Interviewer: The starting design is a 66-residue minibinder against release factor glutamine methyltransferase from Pseudomonadota.

The target sequence is: MQNSITIKQLLAESSPVDRHTRQQWLLHCLNQPLGYLISHGDDTLSDKVLANYRAGLAQLAQDIPLAYVIGKQAFWRHEFLVNEHTLIPRPDSERLVETVLDVLNNPKNSLSKNHTNQPKQLLDLGTGSGCLAISLALELPDWQVTAVDISTDALQVAQQNVTALQVNNVTLRQGSWFASFAAMPSPPQFEVIISNPPYIAADDTHLAQLHAEPLRALVAADNGLVDIAHIIEHSRAFLVAHGLLAFEHGYQQGGAVRKLLAEAGFDAIQTVRDYGGNERVTFGFA

The starting binder is: SFALNRAQRHVADHIDQKSAATGLPSDDPEIRREAYKYLKRLIRRFKRKPEDQPLLFAFFDLDPNE

Computed backbone of the complex, before any changes:
Amino acid sequence: MQNSITIKQLLAESSPVDRHTRQQWLLHCLNQPLGYLISHGDDTLSDKVLANYRAGLAQLAQDIPLAYVIGKQAFWRHEFLVNEHTLIPRPDSERLVETVLDVLNNPKNSLSKNHTNQPKQLLDLGTGSGCLAISLALELPDWQVTAVDISTDALQVAQQNVTALQVNNVTLRQGSWFASFAAMPSPPQFEVIISNPPYIAADDTHLAQLHAEPLRALVAADNGLVDIAHIIEHSRAFLVAHGLLAFEHGYQQGGAVRKLLAEAGFDAIQTVRDYGGNERVTFGFA
Amino acid sequence: SFALNRAQRHVADHIDQKSAATGLPSDDPEIRREAYKYLKRLIRRFKRKPEDQPLLFAFFDLDPNE
């Protein structure tokens, strides 16, 4: 074929899709590591790889996120299956995983102390693909993790991830926040409750660029705070003494989340920044 | 390699966030300056020298000596 194309030539083609996204997609098509494109820039591509690349590039040009084109997203230390029914795990959400683990590894916290032979309990509210719950379950093999979502479609994805990653300490539940626990005569108690709930305000201009993801996973009323406020209000009934409550939130919401936690009587309230310097995770103790 | 791939994902997401917030394309000099600063911060966080991460700089078409 007289019109063979090299990796370098292919990546130099004009495209509405950002170069780093095209590079990631090509590496997936080649099943090769990060440095491959640099060291093999003069290599030509097979007809099959080129056809797959161009087909996926057409989807990317229609603003379908790369994670949905691939069907999975790397998060923390694992790869998670995703589809249009789930929020795509964000790198900044890894700060919530780190924060919980840092608290639990701090010997000055009562939660870090040894206790009985009963497994400690963690609750993830609004679990989506399960990425937070599963990541923490794999880091905390002696804990029992319960992951809740209102969307049965999202929970099917979370179940696929539990199975694919061979996780044995995660239980999935369908429900709205605490509703299924509140009806129980002896409701469960958790050492840790986390949530990355919807927090984007309905009038936020950034929503236009997120149209492929489900709005219920992104948007919350009351300037993005209604779900965080609801969780804070009802969480104490489900936390052990000195139990941890931790949230991811938007970069402008840290002050409001700290105030809500303080008004609900939580102690030692702290906010953690992401690697971009933005406030991202706020937590307190019951 | 998890640390290298994790750093790449963080930089890519930061570029996408800044491009969306400003309306500028990812290759705009302002977005590239933000990517450079962010990558340097991540290298410090993972205790890697800039010269030990040439693949990350090259992947984003950045000069480690800027």

How does it sit?

Designer: Helix 1 supplies most of the contacts, reaching target A74, W76, P91 and E94, as well as H20 and Q24. Helix 2 rests against target Y275, and helix 3 meets a patch including target H20, L34 and I38. All the structures and effects here are computed predictions, assessed at the interface, rather than measurements.

Interviewer: What happens with A to L at position 20, a helix 1 alanine that just grazes target H206 and Q209?

Designer: The variant is predicted to bind far more weakly, so alanine stays. No reliable binding arrangement emerges, which leaves the new contacts unknown. Leucine may be too bulky for the space.

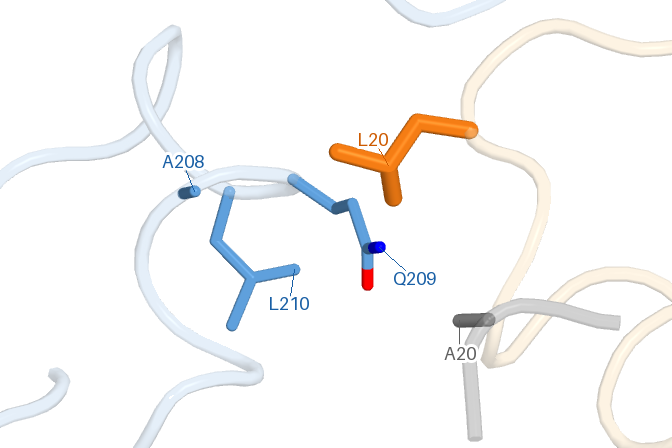
A to L at position 20, overlaid on the earlier pose, with the old side chain gray, the new one orange and target A208, Q209 and L210 blue. Dashes in these pictures mark polar contacts in a single prediction; some don't hold up in repeat predictions, and the text doesn't count them.

Interviewer: And R to K at position 32? That helix 2 arginine has no consistent contact with the target.

Designer: This edit is expected to enhance affinity, and it enters the working design. Lysine keeps the positive charge and has no lasting target partner either, so the contacts don't explain the gain.

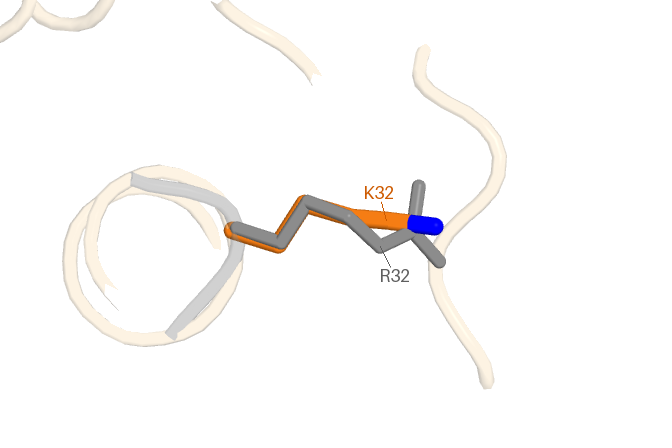
R to K at position 32, with no target residue close enough to draw.

Interviewer: Binder R48, in a loop, also lacks a regular partner. What about R to P at position 48?

Designer: That variant is predicted to bind more tightly and becomes the working design. Proline doesn't engage the target, and binder Q8 loses its packing against target Q24. Proline restricts the backbone and might steady the loop, though the contacts offer no explanation.

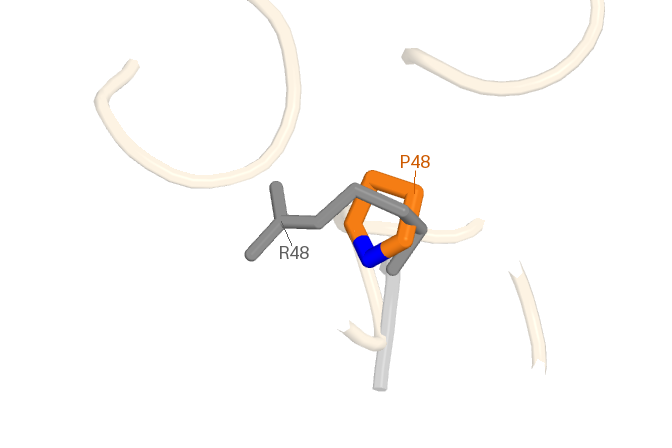
R to P at position 48, with no target residue near enough to show.

Interviewer: What does K to E at position 37 do? This helix 2 lysine makes no persistent target contact.

Designer: Predicted affinity is about the same, and lysine is kept. Glutamate finds no partner either, which probably explains why reversing the charge matters little.

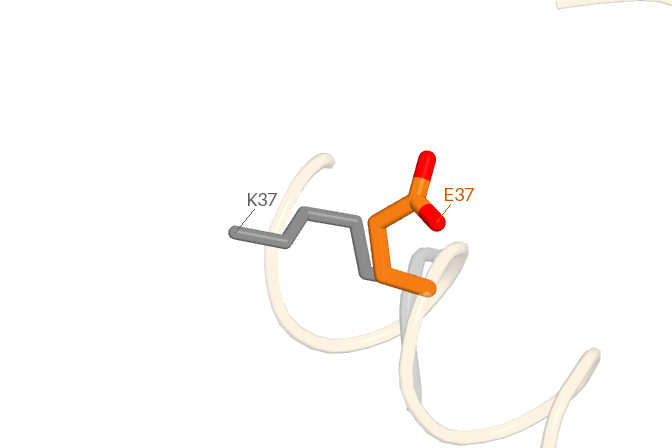
K to E at position 37, with no target residue within drawing range.

Interviewer: Binder R45, in helix 2, leans on target Y275 and forms a salt bridge with target E98, but lies near the target's positive R95. How does R to M at position 45 fare?

Designer: It is expected to leave affinity essentially unchanged, so arginine remains. Methionine keeps the Y275 contact while shedding both the attraction and the repulsion, which may roughly cancel.

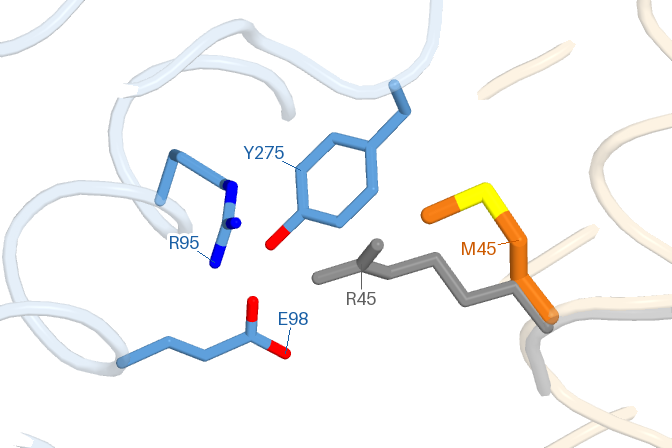
R to M at position 45, with target R95, E98 and Y275.

Interviewer: And I to Q at position 15, where the helix 1 isoleucine lies against target H20?

Designer: That is expected to reduce affinity sharply, and it is dropped. The variant can't be placed on the target with confidence. A polar amide may be a poor substitute for a hydrophobic side chain that meets the histidine ring and could also support the binder's fold.

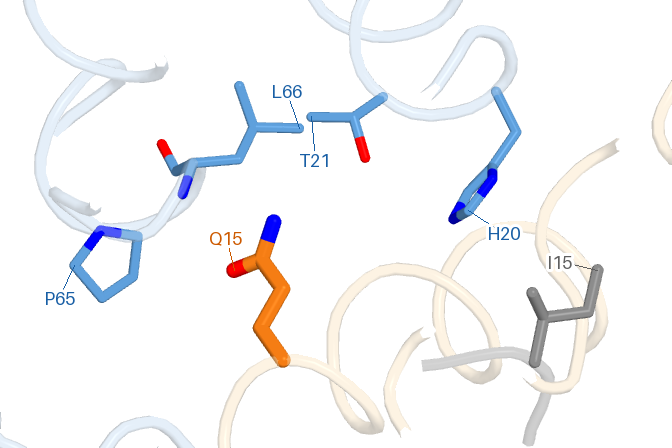
I to Q at position 15, overlaid on the earlier pose, with target H20, T21, P65 and L66.

Interviewer: In helix 3, binder L55 touches target G35. What about L to Y at position 55?

Designer: The variant is predicted to bind about as tightly, and leucine stays. Tyrosine reaches target I38 as well as G35, so there seems to be room for a ring but little reward.

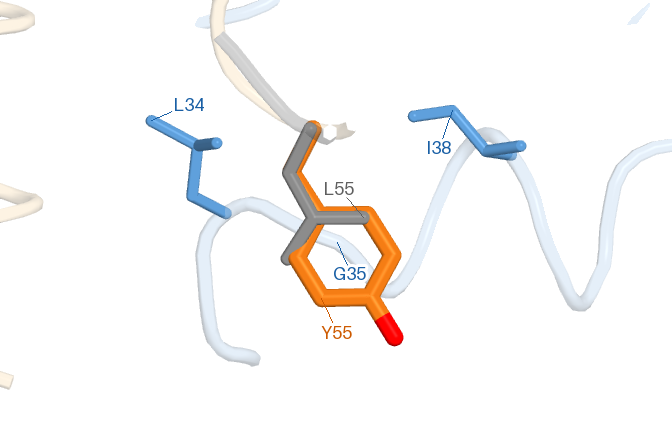
L to Y at position 55, with target L34, G35 and I38.

Interviewer: Binder D13, in helix 1, sits against target P91 and near the similarly negative target D92. What follows from D to S at position 13?

Designer: Expected affinity hardly moves, so the edit isn't kept. Serine preserves the P91 contact and removes the like-charge pairing, suggesting that this repulsion costs little.

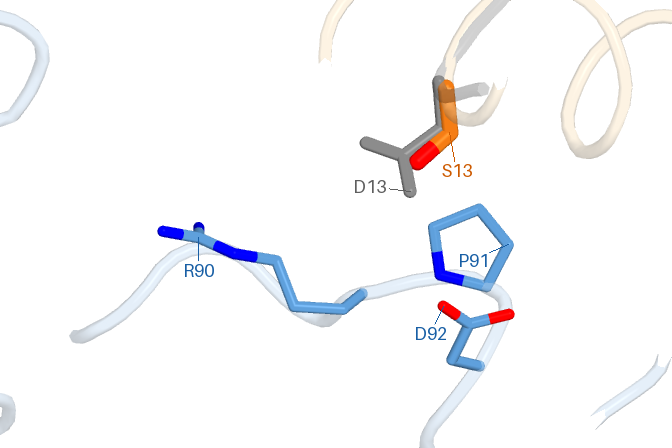
D to S at position 13, with target R90, P91 and D92.

Interviewer: How about F to A at position 2? That ring, early in helix 1, rests on target W76 and R77.

Designer: Binding is predicted to be comparable, and phenylalanine remains. Alanine holds neither contact, so this packing apparently contributes little.

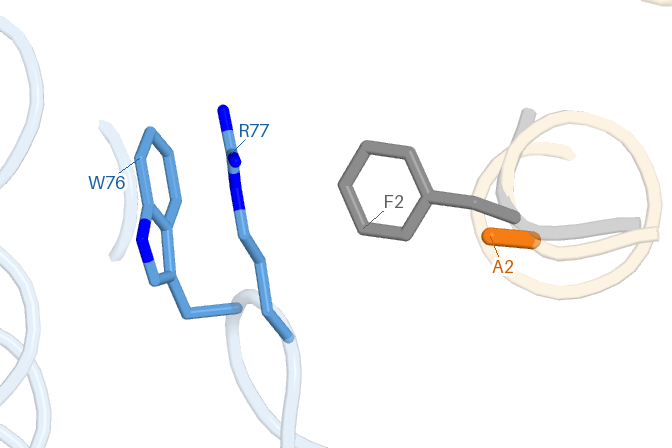
F to A at position 2, with target W76 and R77.

Interviewer: What about R to A at position 45, replacing the arginine beside target R95, E98 and Y275?

Designer: No real change in affinity is expected, and the working design stands. Alanine still touches Y275. Binder R6 loses its hydrogen bond to that tyrosine and binder H10 its packing there, while R6 gains packing with target E94 and binder R9 a hydrogen bond to the target W76 backbone. As with methionine, gains and losses may balance.

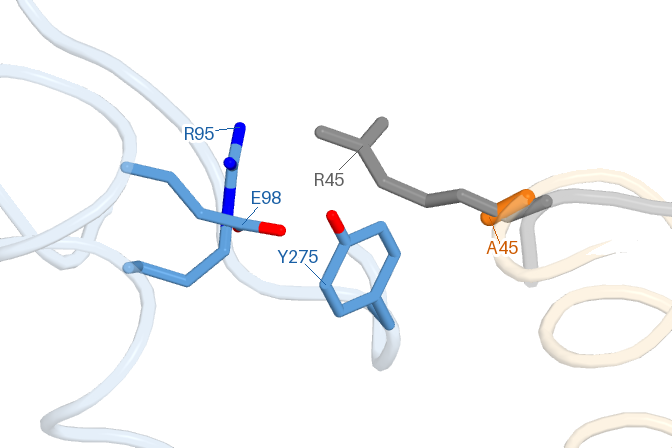
R to A at position 45, with target R95, E98 and Y275.

Interviewer: Binder R9, in helix 1, lies against target A74, hydrogen-bonds to its backbone and forms a salt bridge with target E94. What does R to W at position 9 do?

Designer: The variant is predicted to bind more weakly and is set aside. Tryptophan spreads across target Q73, A74, F75, R90, P91 and E94, but makes neither the hydrogen bond nor the salt bridge. Broader packing seemingly can't replace them.

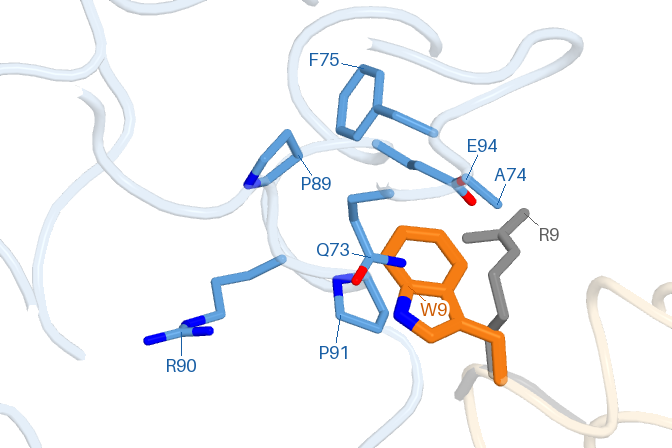
R to W at position 9, with target Q73, A74, F75, R90, P91 and E94.

Interviewer: And A to I at position 58, where helix 3 meets target I38?

Designer: Predicted affinity stays level, so alanine is retained. Isoleucine meets the same residue, and its extra bulk appears to add nothing useful.

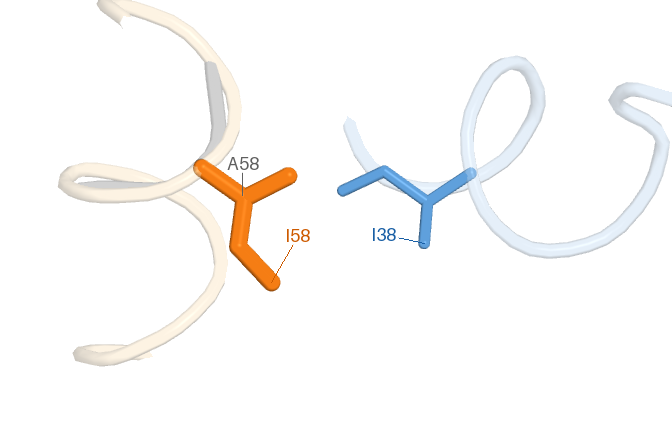
A to I at position 58, with target I38.

Interviewer: What happens with R to S at position 9, replacing the arginine that engages target A74 and E94?

Designer: It is expected to reduce affinity and isn't adopted. Serine only brushes target Q73, A74 and P91, and is probably too short to supply arginine's bonds. Binder R6 also loses its links to target E98 and Y275, although binder L56 gains contact with target L34.

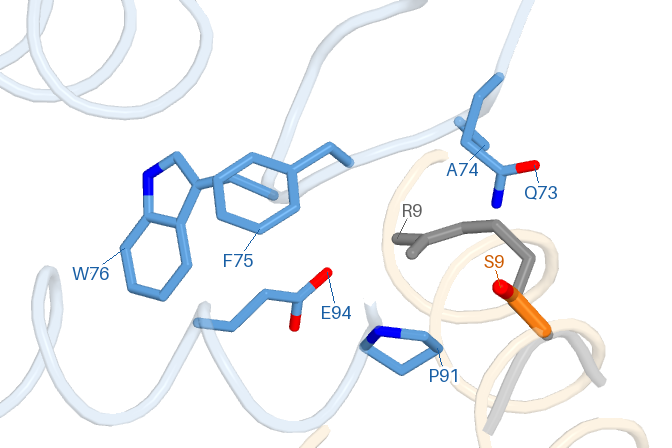
R to S at position 9, with target Q73, A74, P91 and E94.

Interviewer: And R to L at position 9, beside that same target pair, A74 and E94?

Designer: This variant is predicted to bind more weakly, so arginine stays. Leucine touches A74 without either polar interaction, and binder R6 again loses its bonds to target E98 and Y275. Large, small and medium replacements all fall short, which points to arginine's charge and hydrogen bonding.

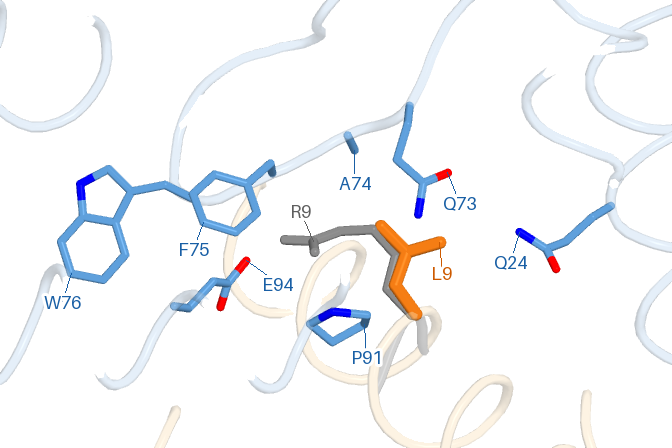
R to L at position 9, with target Q73, A74, F75, W76 and E94.

Interviewer: What about F to Y at position 2, the ring against target W76 and R77?

Designer: Affinity is expected to be much the same, and the edit is left out. Tyrosine keeps both contacts and adds a hydrogen bond to the W76 backbone. Taken with alanine, this suggests a tolerant position.

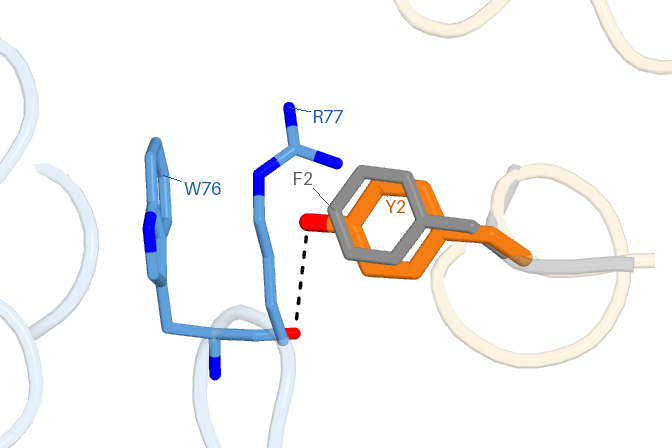
F to Y at position 2, with target W76 and R77.

Interviewer: Binder F59, in helix 3, nestles among target H20, Q23, Q24 and L34, with a backbone hydrogen bond to Q23. How does F to D at position 59 fare?

Designer: The edit is expected to reduce affinity, and phenylalanine is kept. Aspartate touches L34 and hydrogen-bonds to H20, but loses the glutamines. Binder I15 and D16 also lose their contacts with target H20, while binder Q8 gains one. A small charged group probably can't fill the ring's place, and seems to unsettle its neighbours.

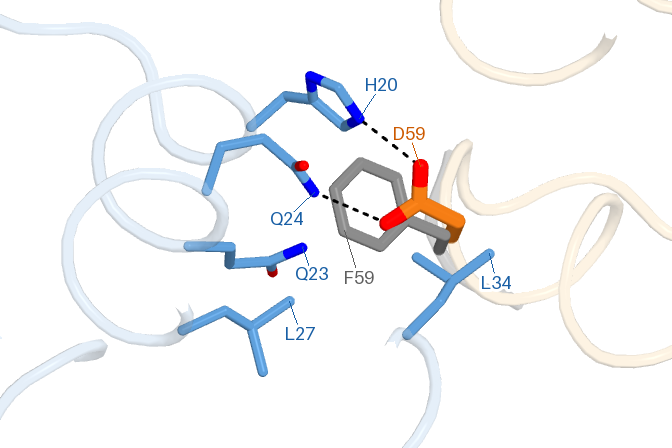
F to D at position 59, with target H20, Q23, Q24, L27 and L34.

Interviewer: Which design comes out best overall?

Designer: The one carrying R to K at position 32 and R to P at position 48: SFALNRAQRHVADHIDQKSAATGLPSDDPEIKREAYKYLKRLIRRFKPKPEDQPLLFAFFDLDPNE

It is predicted to bind far more tightly than the start, with a confidently modelled interface, although neither new residue consistently touches the target.

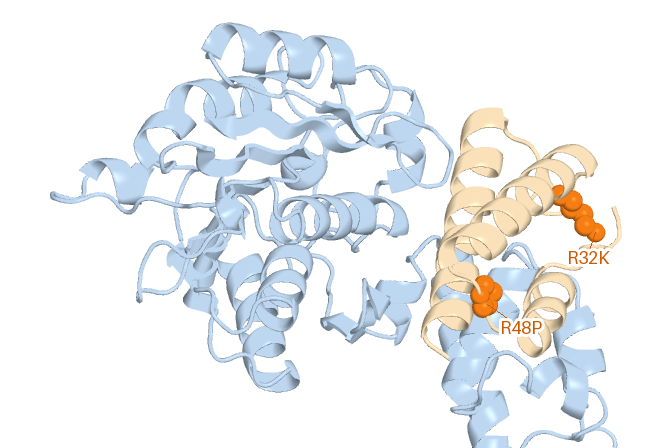
The whole final complex, with the target pale blue, the binder pale orange and the side chains changed from the start as orange spheres.

Interviewer: So what does this target want from a binder?

Designer: The predictions favor arginine at binder position 9, linking target E94 and the A74 backbone, hydrophobic isoleucine at 15 against target H20, and an aromatic ring at 59 among target H20, Q23, Q24 and L34. They also favor small alanine at 20 beside target Q209, with lysine at 32 and proline at 48 outside the contact surface. Binder R6 and H10 engage target E94, and helix 2 covers target Y275, though of these contacts only position 45 is edited directly.

Binder positions 2, 13, 37, 45, 55 and 58 tolerate the edits discussed without a predicted gain, so extra contact alone isn't enough. The predictions argue against bulk at 20, a polar side chain at 15, a small acid at 59, and trading the charge and hydrogen bonding at 9 for packing.